# A nanobody against dynein light chain

The starting design was a 118-residue nanobody that sat against the N-terminal tail, first strand and adjacent helix of a eukaryotic dynein light chain. Binding was never measured, so every structure and outcome here is a computed prediction.

Target sequence: MSLRKIIIKHLDMSQEMQKDALDIASQALDKFCIEKHIAAYIKKEFDKKYGPFWHCVVGRNFGSCVTHKANHFIYFYLSQIAILLFKAD

Starting nanobody: QVQLQESGGGLVQAGGSLRLSCAASGTISGADQFGWYRQAPGKEREFVATITRAGLTLYADSVKGRFTISRDNAKNTVYLQMNSLKPEDTAVYYCAVSLEDDDDKTYWGQGTQVTVSS

This is the structural model for those sequences.
């Protein structure tokens, strides 16, 4: 068992949204083991709180290249799982 | 080698409070992130709270609003203030730490018993 380690790689997001992203991701890890279910939970909770249309990718080893709306992007690791959460336009 | 010493556990009535402490010592390059976990008899060890060097905190939903994690970086010590305790909080509480120069390695304490009577 390892610590629920937080590593923020890239951030363009308010401090409130950042805190929510981390809190909701932590909840998702408690509820789900399958990466697409984790991603769906995070996306749906963000859509509820901040409006549609958020996108979320969850995995251990992936590359990404996305264009995002200003102030609507976070890429972080939680428990060695990579989480990409953003809003495009 | 890193050594963790938990203290502050004990027996308390429901609705009561306890403050756990955990001091990190030994060969330390610098504590990056501390955490608290707990394990009730017959259950898996579960996440309680964590705090980064910068002070960013996360809590399990079951303790949010009742428990507060804090740290003293000068003393390499982490604290868990536990308020409004419930019998469901009864468990062995474990301190954990990761170091700045080794993101993959977690060091664990021996645990301190917390028992909440109804």
């Amino acid at each position: 068992m390892s610590l629920r380690k937080i590593i923020i790689k890239h951030l363009d997001m308010s401090q409130e949204m950042q805190k929510d992203a981390l809190d909701i991701a932590s909840q998702a890890l408690d509820k789900f083991c399958i990466e697409k279910h984790i991603a769906a939970y995070i996306k749906k909770e963000f859509d509820k709180k901040y409006g549609p249309f958020w996108h979320c990718v969850v995995g251990r080893n992936f590359g990404s290249c996305v264009t995002h709306k200003a102030n609507h992007f976070i890429y972080f690791y939680l428990s060695q799982i990579a989480i990409l959460l953003f809003k495009a336009d | 080698q890193v050594q963790l010493q938990e203290s502050g556990g004990g027996l308390v009535q429901a609705g009561g409070s306890l403050r756990l402490s955990c001091a990190a010592s030994g060969t330390i390059s610098g504590a990056d992130q501390f955490g608290w976990y707990r394990q009730a008899p017959g259950k898996e060890r579960e996440f309680v709270a964590t705090i980064t060097r910068a002070g960013l905190t996360l809590y399990a939903d079951s303790v949010k609003g009742r428990f507060t994690i804090s740290r003293d970086n000068a003393k390499n010590t982490v604290y868990l203030q536990m308020n409004s305790l419930k019998p469901e909080d009864t468990a062995v509480y474990y301190c954990a730490v990761s170091l700045e120069d080794d993101d993959d390695k977690t060091y664990w304490g021996q645990g301190t018993q917390v028992t909440v009577s109804s």

Numbering is sequential along each chain and follows no antibody scheme. The nanobody's framework residues Tyr37, Arg45, Phe47 and Trp108 cradled the target's tail from Met1 to Arg4. In CDR1, Asp32 formed a salt bridge with target Lys5, and Gln33 hydrogen-bonded to the backbone on either side of that lysine. CDR2 covered target Ile6 and helix residues Lys19, Leu22 and Asp23, while framework Asp61 reached target Gln27. Each round altered the best design so far, called the current lead.

Round 1. Isoleucine went in place of framework Gly35, which grazed target Leu3, and aspartate in place of CDR2 Leu56, which rested on target Ile6 and Leu22. With both substitutions, binding was predicted to be far poorer. The variant could not be placed reliably. Crowding at position 35, a charge beside hydrophobic residues, or both may have been responsible.

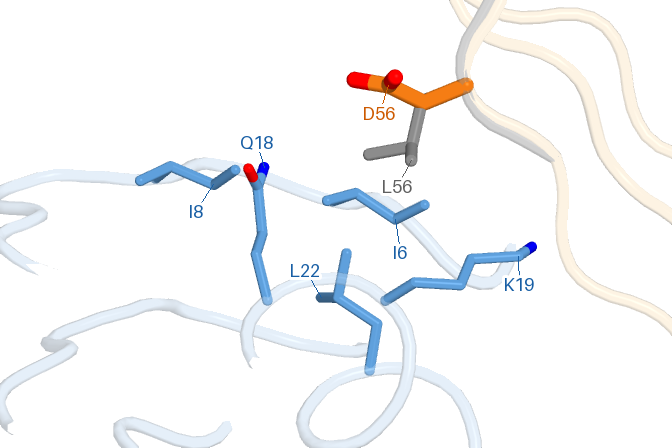
Aspartate (orange) in place of Leu56 (gray), laid onto the earlier pose, with target Ile6, Ile8, Gln18, Lys19 and Leu22 in blue. Each close-up shows one of several predicted models, with close polar atoms joined by dashes; a bond that most other predictions lack is treated as absent in the text.

Round 2. Valines went in place of Thr52, which lay against target Ile6, and Thr106 in CDR3, which hydrogen-bonded to the backbone of target Leu3. Predicted binding afterward was worse than the current lead's. No dependable pose emerged. Valine has threonine's shape without its hydroxyl, so losing that bond was a plausible cause, though neither substitution was isolated.

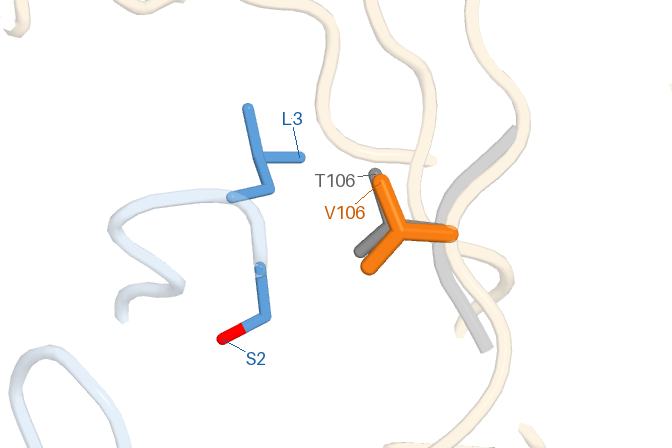
Valine in place of Thr106, laid onto the earlier pose, with target Ser2 and Leu3.

Round 3. Asparagine went in place of CDR1 Phe34, which brushed target Leu3, and phenylalanine in place of Leu56, over target Ile6 and Leu22. The computed effect on binding was strongly detrimental. The nanobody's placement became uncertain. Asparagine may have unsettled CDR1, or the ring at 56 may have been too bulky.

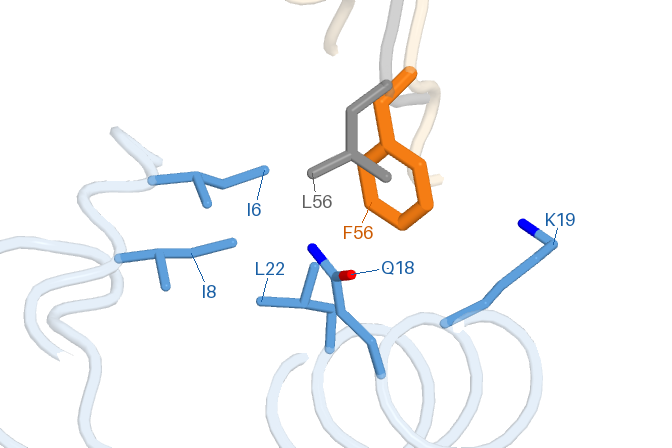
Phenylalanine in place of Leu56, with target Ile6, Ile8, Gln18, Lys19 and Leu22.

Round 4. Aspartate went in place of Thr106, the partner of target Leu3's backbone. With this substitution, binding was expected to be poorer. Asp106 kept the hydrogen bond and added a salt bridge to target Lys5, but the nanobody's Gln33 lost its contacts with target Leu3 and the Arg4 backbone. Those losses apparently outweighed the new charge pair.

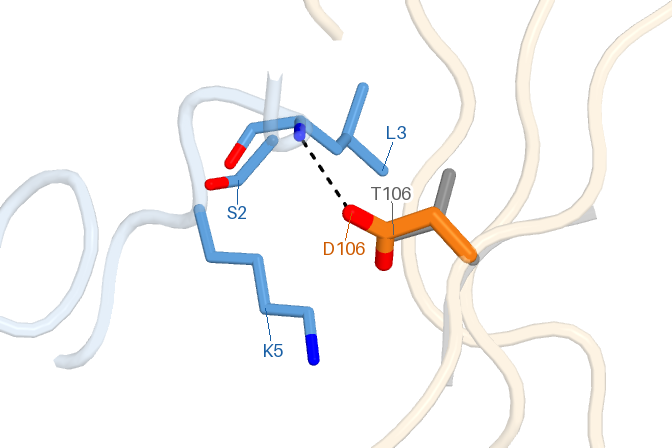
Aspartate in place of Thr106, with target Ser2, Leu3 and Lys5.

Round 5. Serine went in place of CDR3 Glu100, which had no lasting target contact. Modelled binding was better than the current lead's, and the substitution was kept. Ser100 and Asp103 both gained backbone hydrogen bonds with target Lys5, and Asp101 settled against target Ile7. A small, neutral residue probably let this acidic loop lie closer to the target.

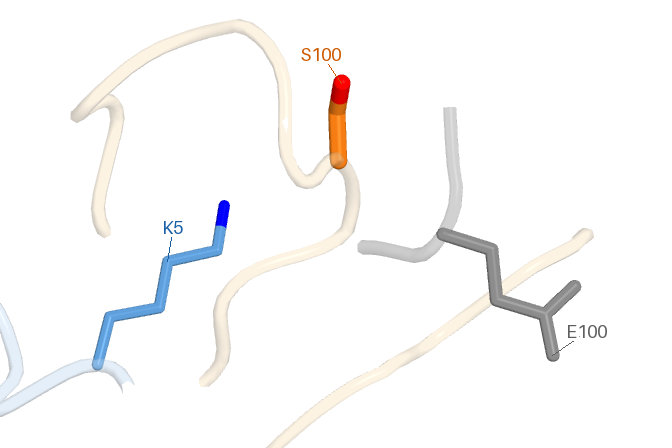
Serine in place of Glu100, with target Lys5.

Round 6. Asparagine went in place of CDR3 Ser98, which touched and hydrogen-bonded to target Lys5. The predicted effect on binding was detrimental. Asn98 met target Leu3 and Lys5 without that bond, and the contacts gained in round 5 disappeared. The larger side chain probably displaced the loop.

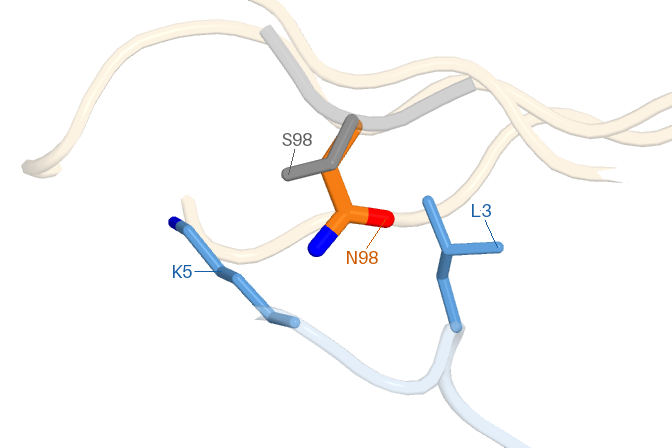
Asparagine in place of Ser98, with target Leu3 and Lys5.

Round 7. Isoleucine went in place of Leu56, which covered target Ile6 and Leu22, and glutamate in place of Asp101, which leaned on target Ile7. With these substitutions, binding was predicted to be better, and both were carried forward. Ile56 only skimmed target Ile6, Ile8, Gln18 and Leu22, while Glu101 kept the Ile7 contact and added a backbone hydrogen bond with target Lys5. That bond may have helped, but the two contributions could not be separated.

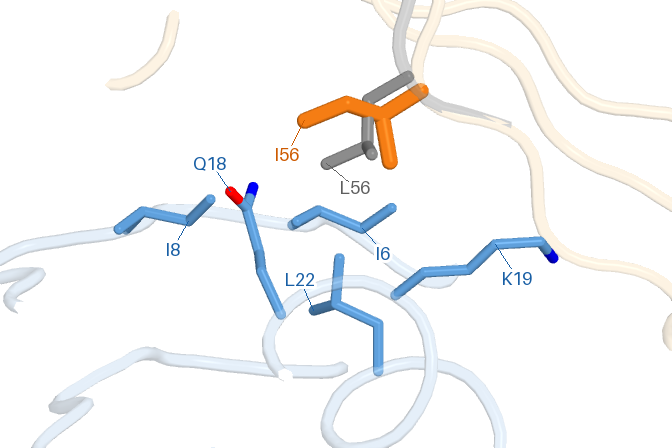
Isoleucine in place of Leu56, with target Ile6, Ile8, Gln18, Lys19 and Leu22.

Round 8. Asparagine went in place of CDR3 Asp102, which just reached target Lys5. Computed binding was on par with the current lead's, so aspartate stayed. Asn102 made the same faint contact, suggesting that the charge mattered little.

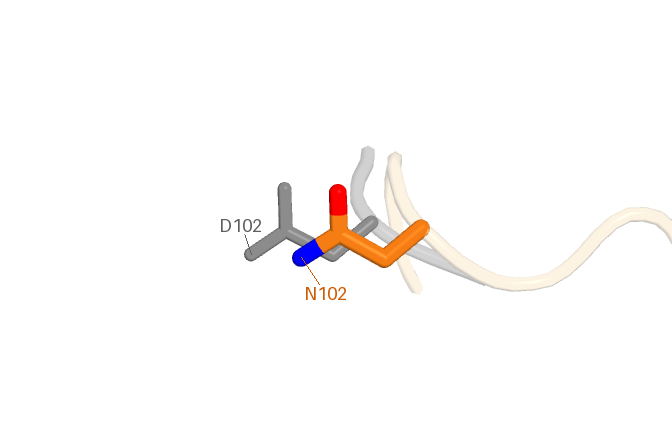
Asparagine in place of Asp102, with no target residue near enough to draw.

Round 9. Glutamate went in place of CDR3 Asp104, which hydrogen-bonded to Gln80 in a target loop. The modelled effect on binding was neutral, and the current lead stood. Glu104 lay against Gln80 without the hydrogen bond, which therefore seemed dispensable.

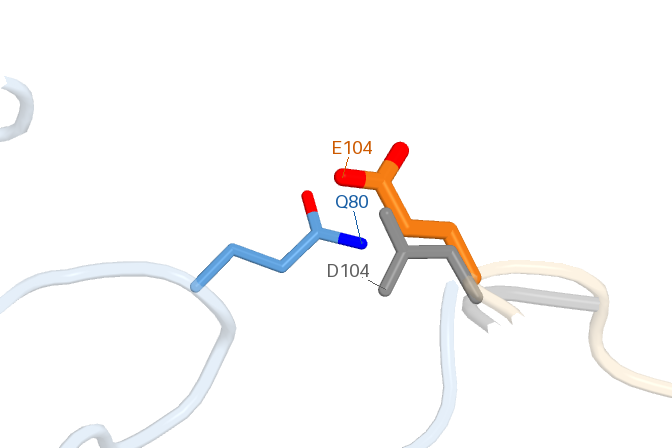
Glutamate in place of Asp104, with target Gln80.

Round 10. Leucine went in place of Phe34, at the edge of target Leu3, and methionine in place of CDR2 Leu58, which nestled among target Ile6, Leu22, Asp23 and Ser26. With this pair, binding was expected to be much poorer. Leu34 still brushed Leu3. Met58 reached target Arg4 and Leu78 but left Asp23, and the nanobody's Ser98 lost its packing against target Lys5. The contacts did not explain so large a drop; a flexible methionine or weaker support beneath CDR1 could have contributed.

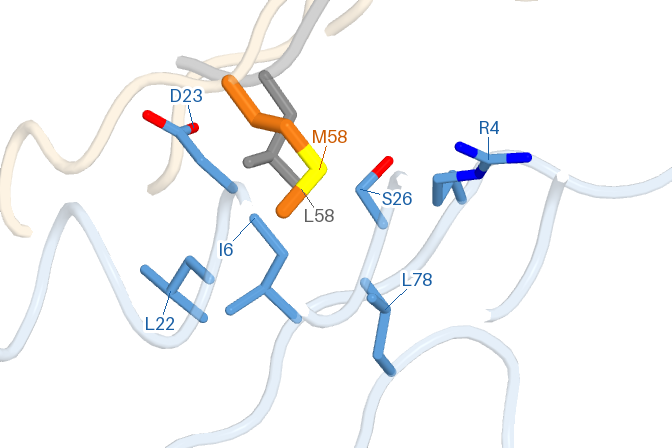
Methionine in place of Leu58, with target Arg4, Ile6, Leu22, Asp23, Ser26 and Leu78.

Round 11. Tyrosine went in place of Asp32, which by then had no persistent target contact, and leucine in place of Asp104, the hydrogen-bond partner of target Gln80. Predicted binding was better than the current lead's, and both were adopted. Tyr32 lay along target Lys5 and hydrogen-bonded to the Ile6 backbone, while Leu104 rested against Gln80. Tyrosine's combination of ring and hydroxyl plausibly suited this site, although leucine may also have helped.

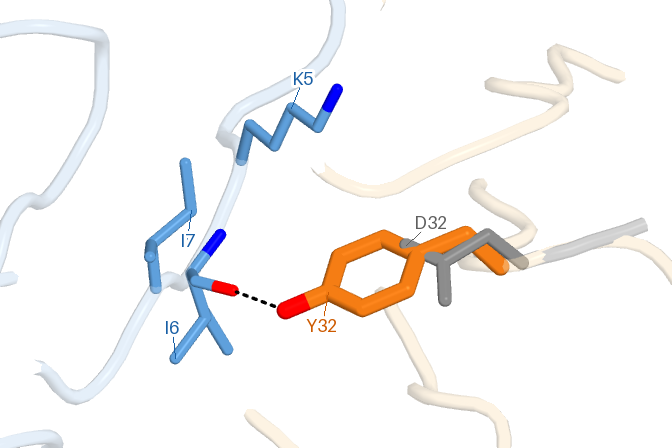
Tyrosine in place of Asp32, with target Lys5, Ile6 and Ile7.

Round 12. Phenylalanine went in place of CDR1 Ser29, which did not engage the target, and aspartate returned in place of Leu104, beside target Gln80. The computed effect on binding was neutral, and neither was kept. Phe29 found no partner, and Asp104 only grazed target Lys5 and Gln80. This suggested, without isolating it, that Tyr32 had mattered more in round 11.

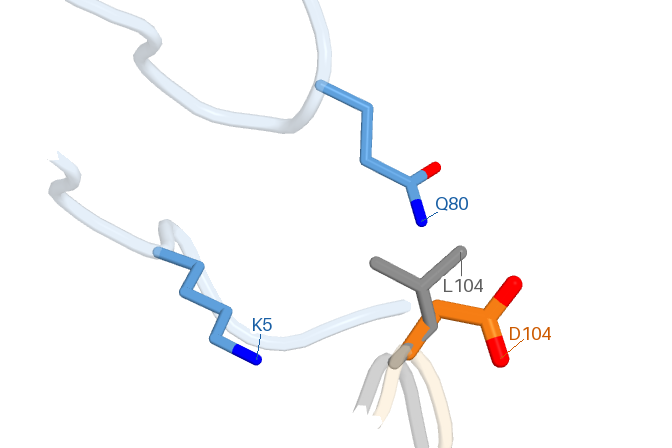
Aspartate in place of Leu104, with target Lys5 and Gln80.

Round 13. Valine went in place of CDR1 Ala31, which lacked a regular target contact. With valine, binding was predicted to be comparable, so alanine stayed. Val31 was similarly unengaged, and framework Asp61 regained its hydrogen bond with target Gln27 to no evident benefit.

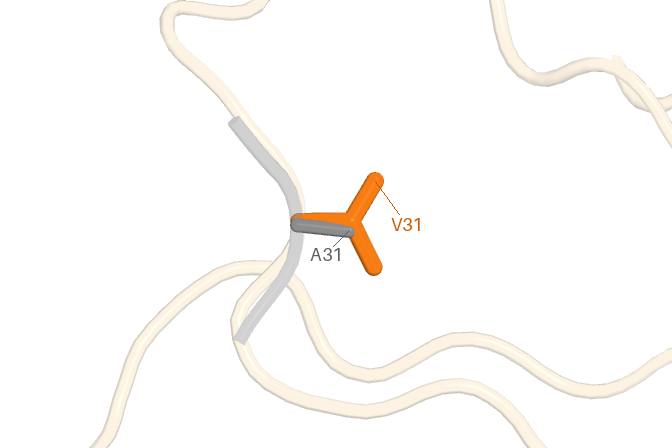
Valine in place of Ala31, with no target residue near enough to draw.

Round 14. Arginine went in place of Ser98, the hydrogen-bond partner of target Lys5. Modelled binding was far worse than the current lead's. Arg98 pressed against target Leu3 and Lys5. Despite small gains elsewhere, the nanobody's Tyr32 and Gln33 lost their packing against that lysine, and Ser100 its backbone bond to it. As with asparagine, size was the likely problem, perhaps compounded by repulsion between positive charges.

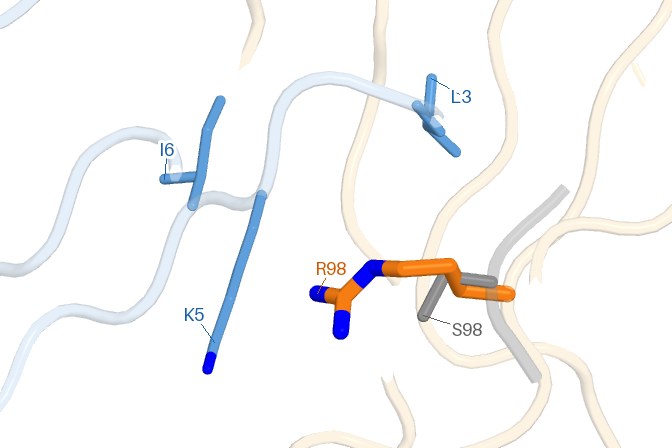
Arginine in place of Ser98, with target Leu3, Lys5 and Ile6.

Round 15. Phenylalanine went in place of Ser29 and arginine in place of CDR3 Lys105, neither of which consistently touched the target. The predicted effect on binding was neutral, leaving the current lead unchanged. The new side chains made no lasting contacts either, presumably because they faced solvent.

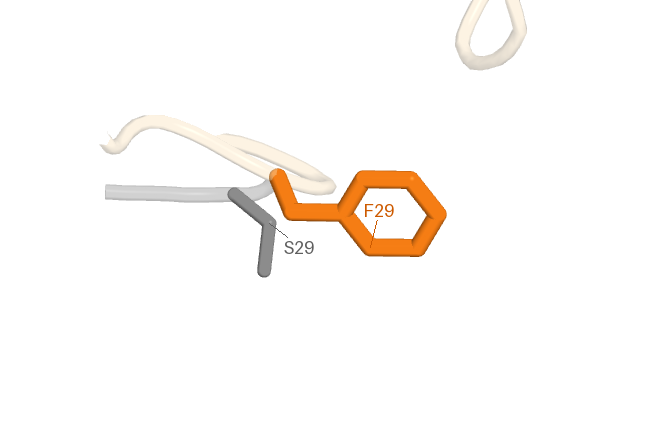
Phenylalanine in place of Ser29, with no target residue near enough to draw.

Round 16. Glycine went in place of Ser29, still without a target partner. With glycine, binding was expected to be comparable, and serine stayed. Gly29 also lay outside the interface, so side-chain size seemed unimportant there.

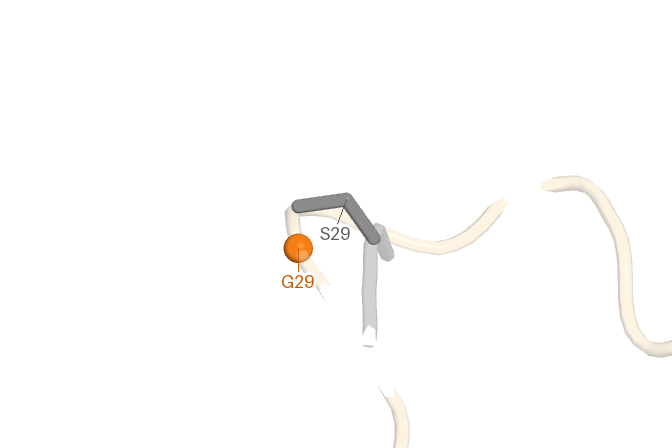
Glycine in place of Ser29, with no target residue near enough to draw.

Round 17. Proline went in place of Gly35, which lightly touched target Leu3, and valine in place of Ser98, which bonded to target Lys5. Computed binding was far worse than the current lead's. No trustworthy arrangement of the complex was found. Proline may have distorted the framework strand, and valine lacked serine's hydroxyl; either could have been responsible.

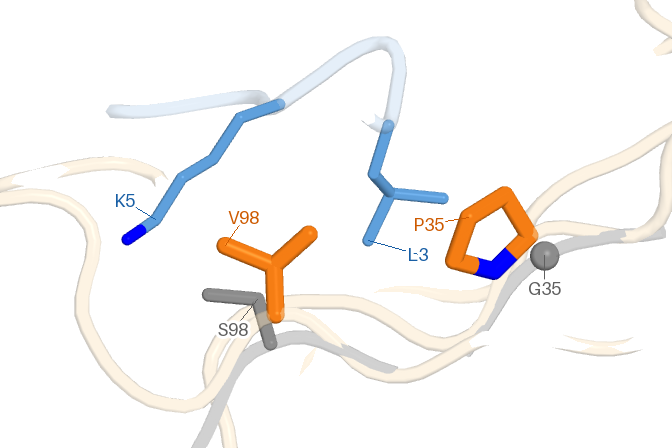
Valine in place of Ser98 and proline in place of Gly35, laid onto the earlier pose, with target Leu3 and Lys5.

Round 18. Serine went in place of CDR1 Ile28, which had no stable target contact. The modelled effect on binding was neutral, and isoleucine was retained. Ser28 gained no partner, consistent with a position away from the interface.

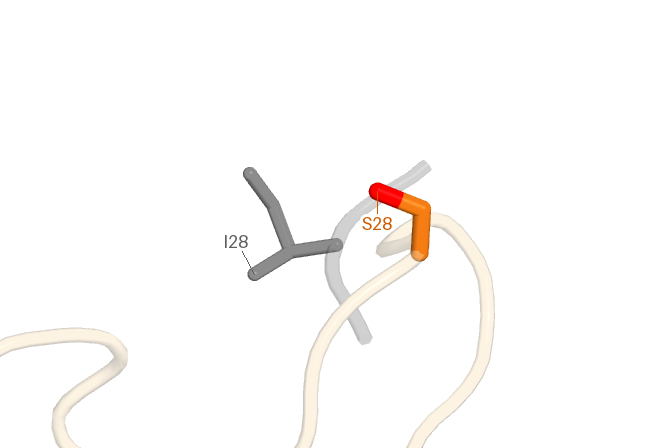
Serine in place of Ile28, with no target residue near enough to draw.

The best design came from round 11 and was predicted to bind far better than the start, with a confidently modelled interface. It carried tyrosine in place of Asp32, isoleucine in place of Leu56, serine in place of Glu100, glutamate in place of Asp101 and leucine in place of Asp104.

Final nanobody: QVQLQESGGGLVQAGGSLRLSCAASGTISGAYQFGWYRQAPGKEREFVATITRAGITLYADSVKGRFTISRDNAKNTVYLQMNSLKPEDTAVYYCAVSLSEDDLKTYWGQGTQVTVSS

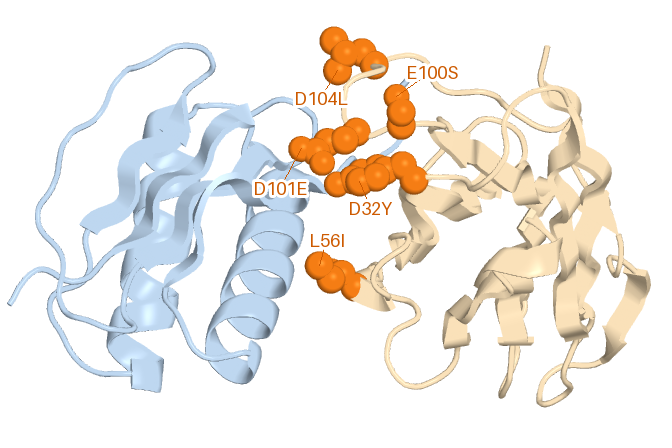
The final complex, with the target pale blue, the nanobody pale orange and the side chains that differ from the start as orange spheres.

Overall, the predictions favored a binder that surrounded target Lys5 and hydrogen-bonded to the neighboring backbone. On the nanobody, that meant a small hydroxyl side chain at 98, serine at 100 to let the CDR3 backbone approach, and Tyr32, Gln33 and Thr106 as uncharged hydrogen-bond partners. Framework Tyr37, Arg45, Phe47 and Trp108 held the target's tail, Glu101 covered target Ile7, and Thr52, Thr57 and the aliphatic Leu58 spanned target Ile6 and the helix. Leucine or isoleucine suited nanobody position 56, while 28, 29, 31, 102, 104 and 105 tolerated the substitutions tried. The predictions disfavored larger residues at 98 and aspartate at 106, despite its salt bridge. On the less direct evidence of paired substitutions, they also disfavored replacing Phe34, Gly35, Thr52 or Leu58, or putting aspartate or phenylalanine at 56.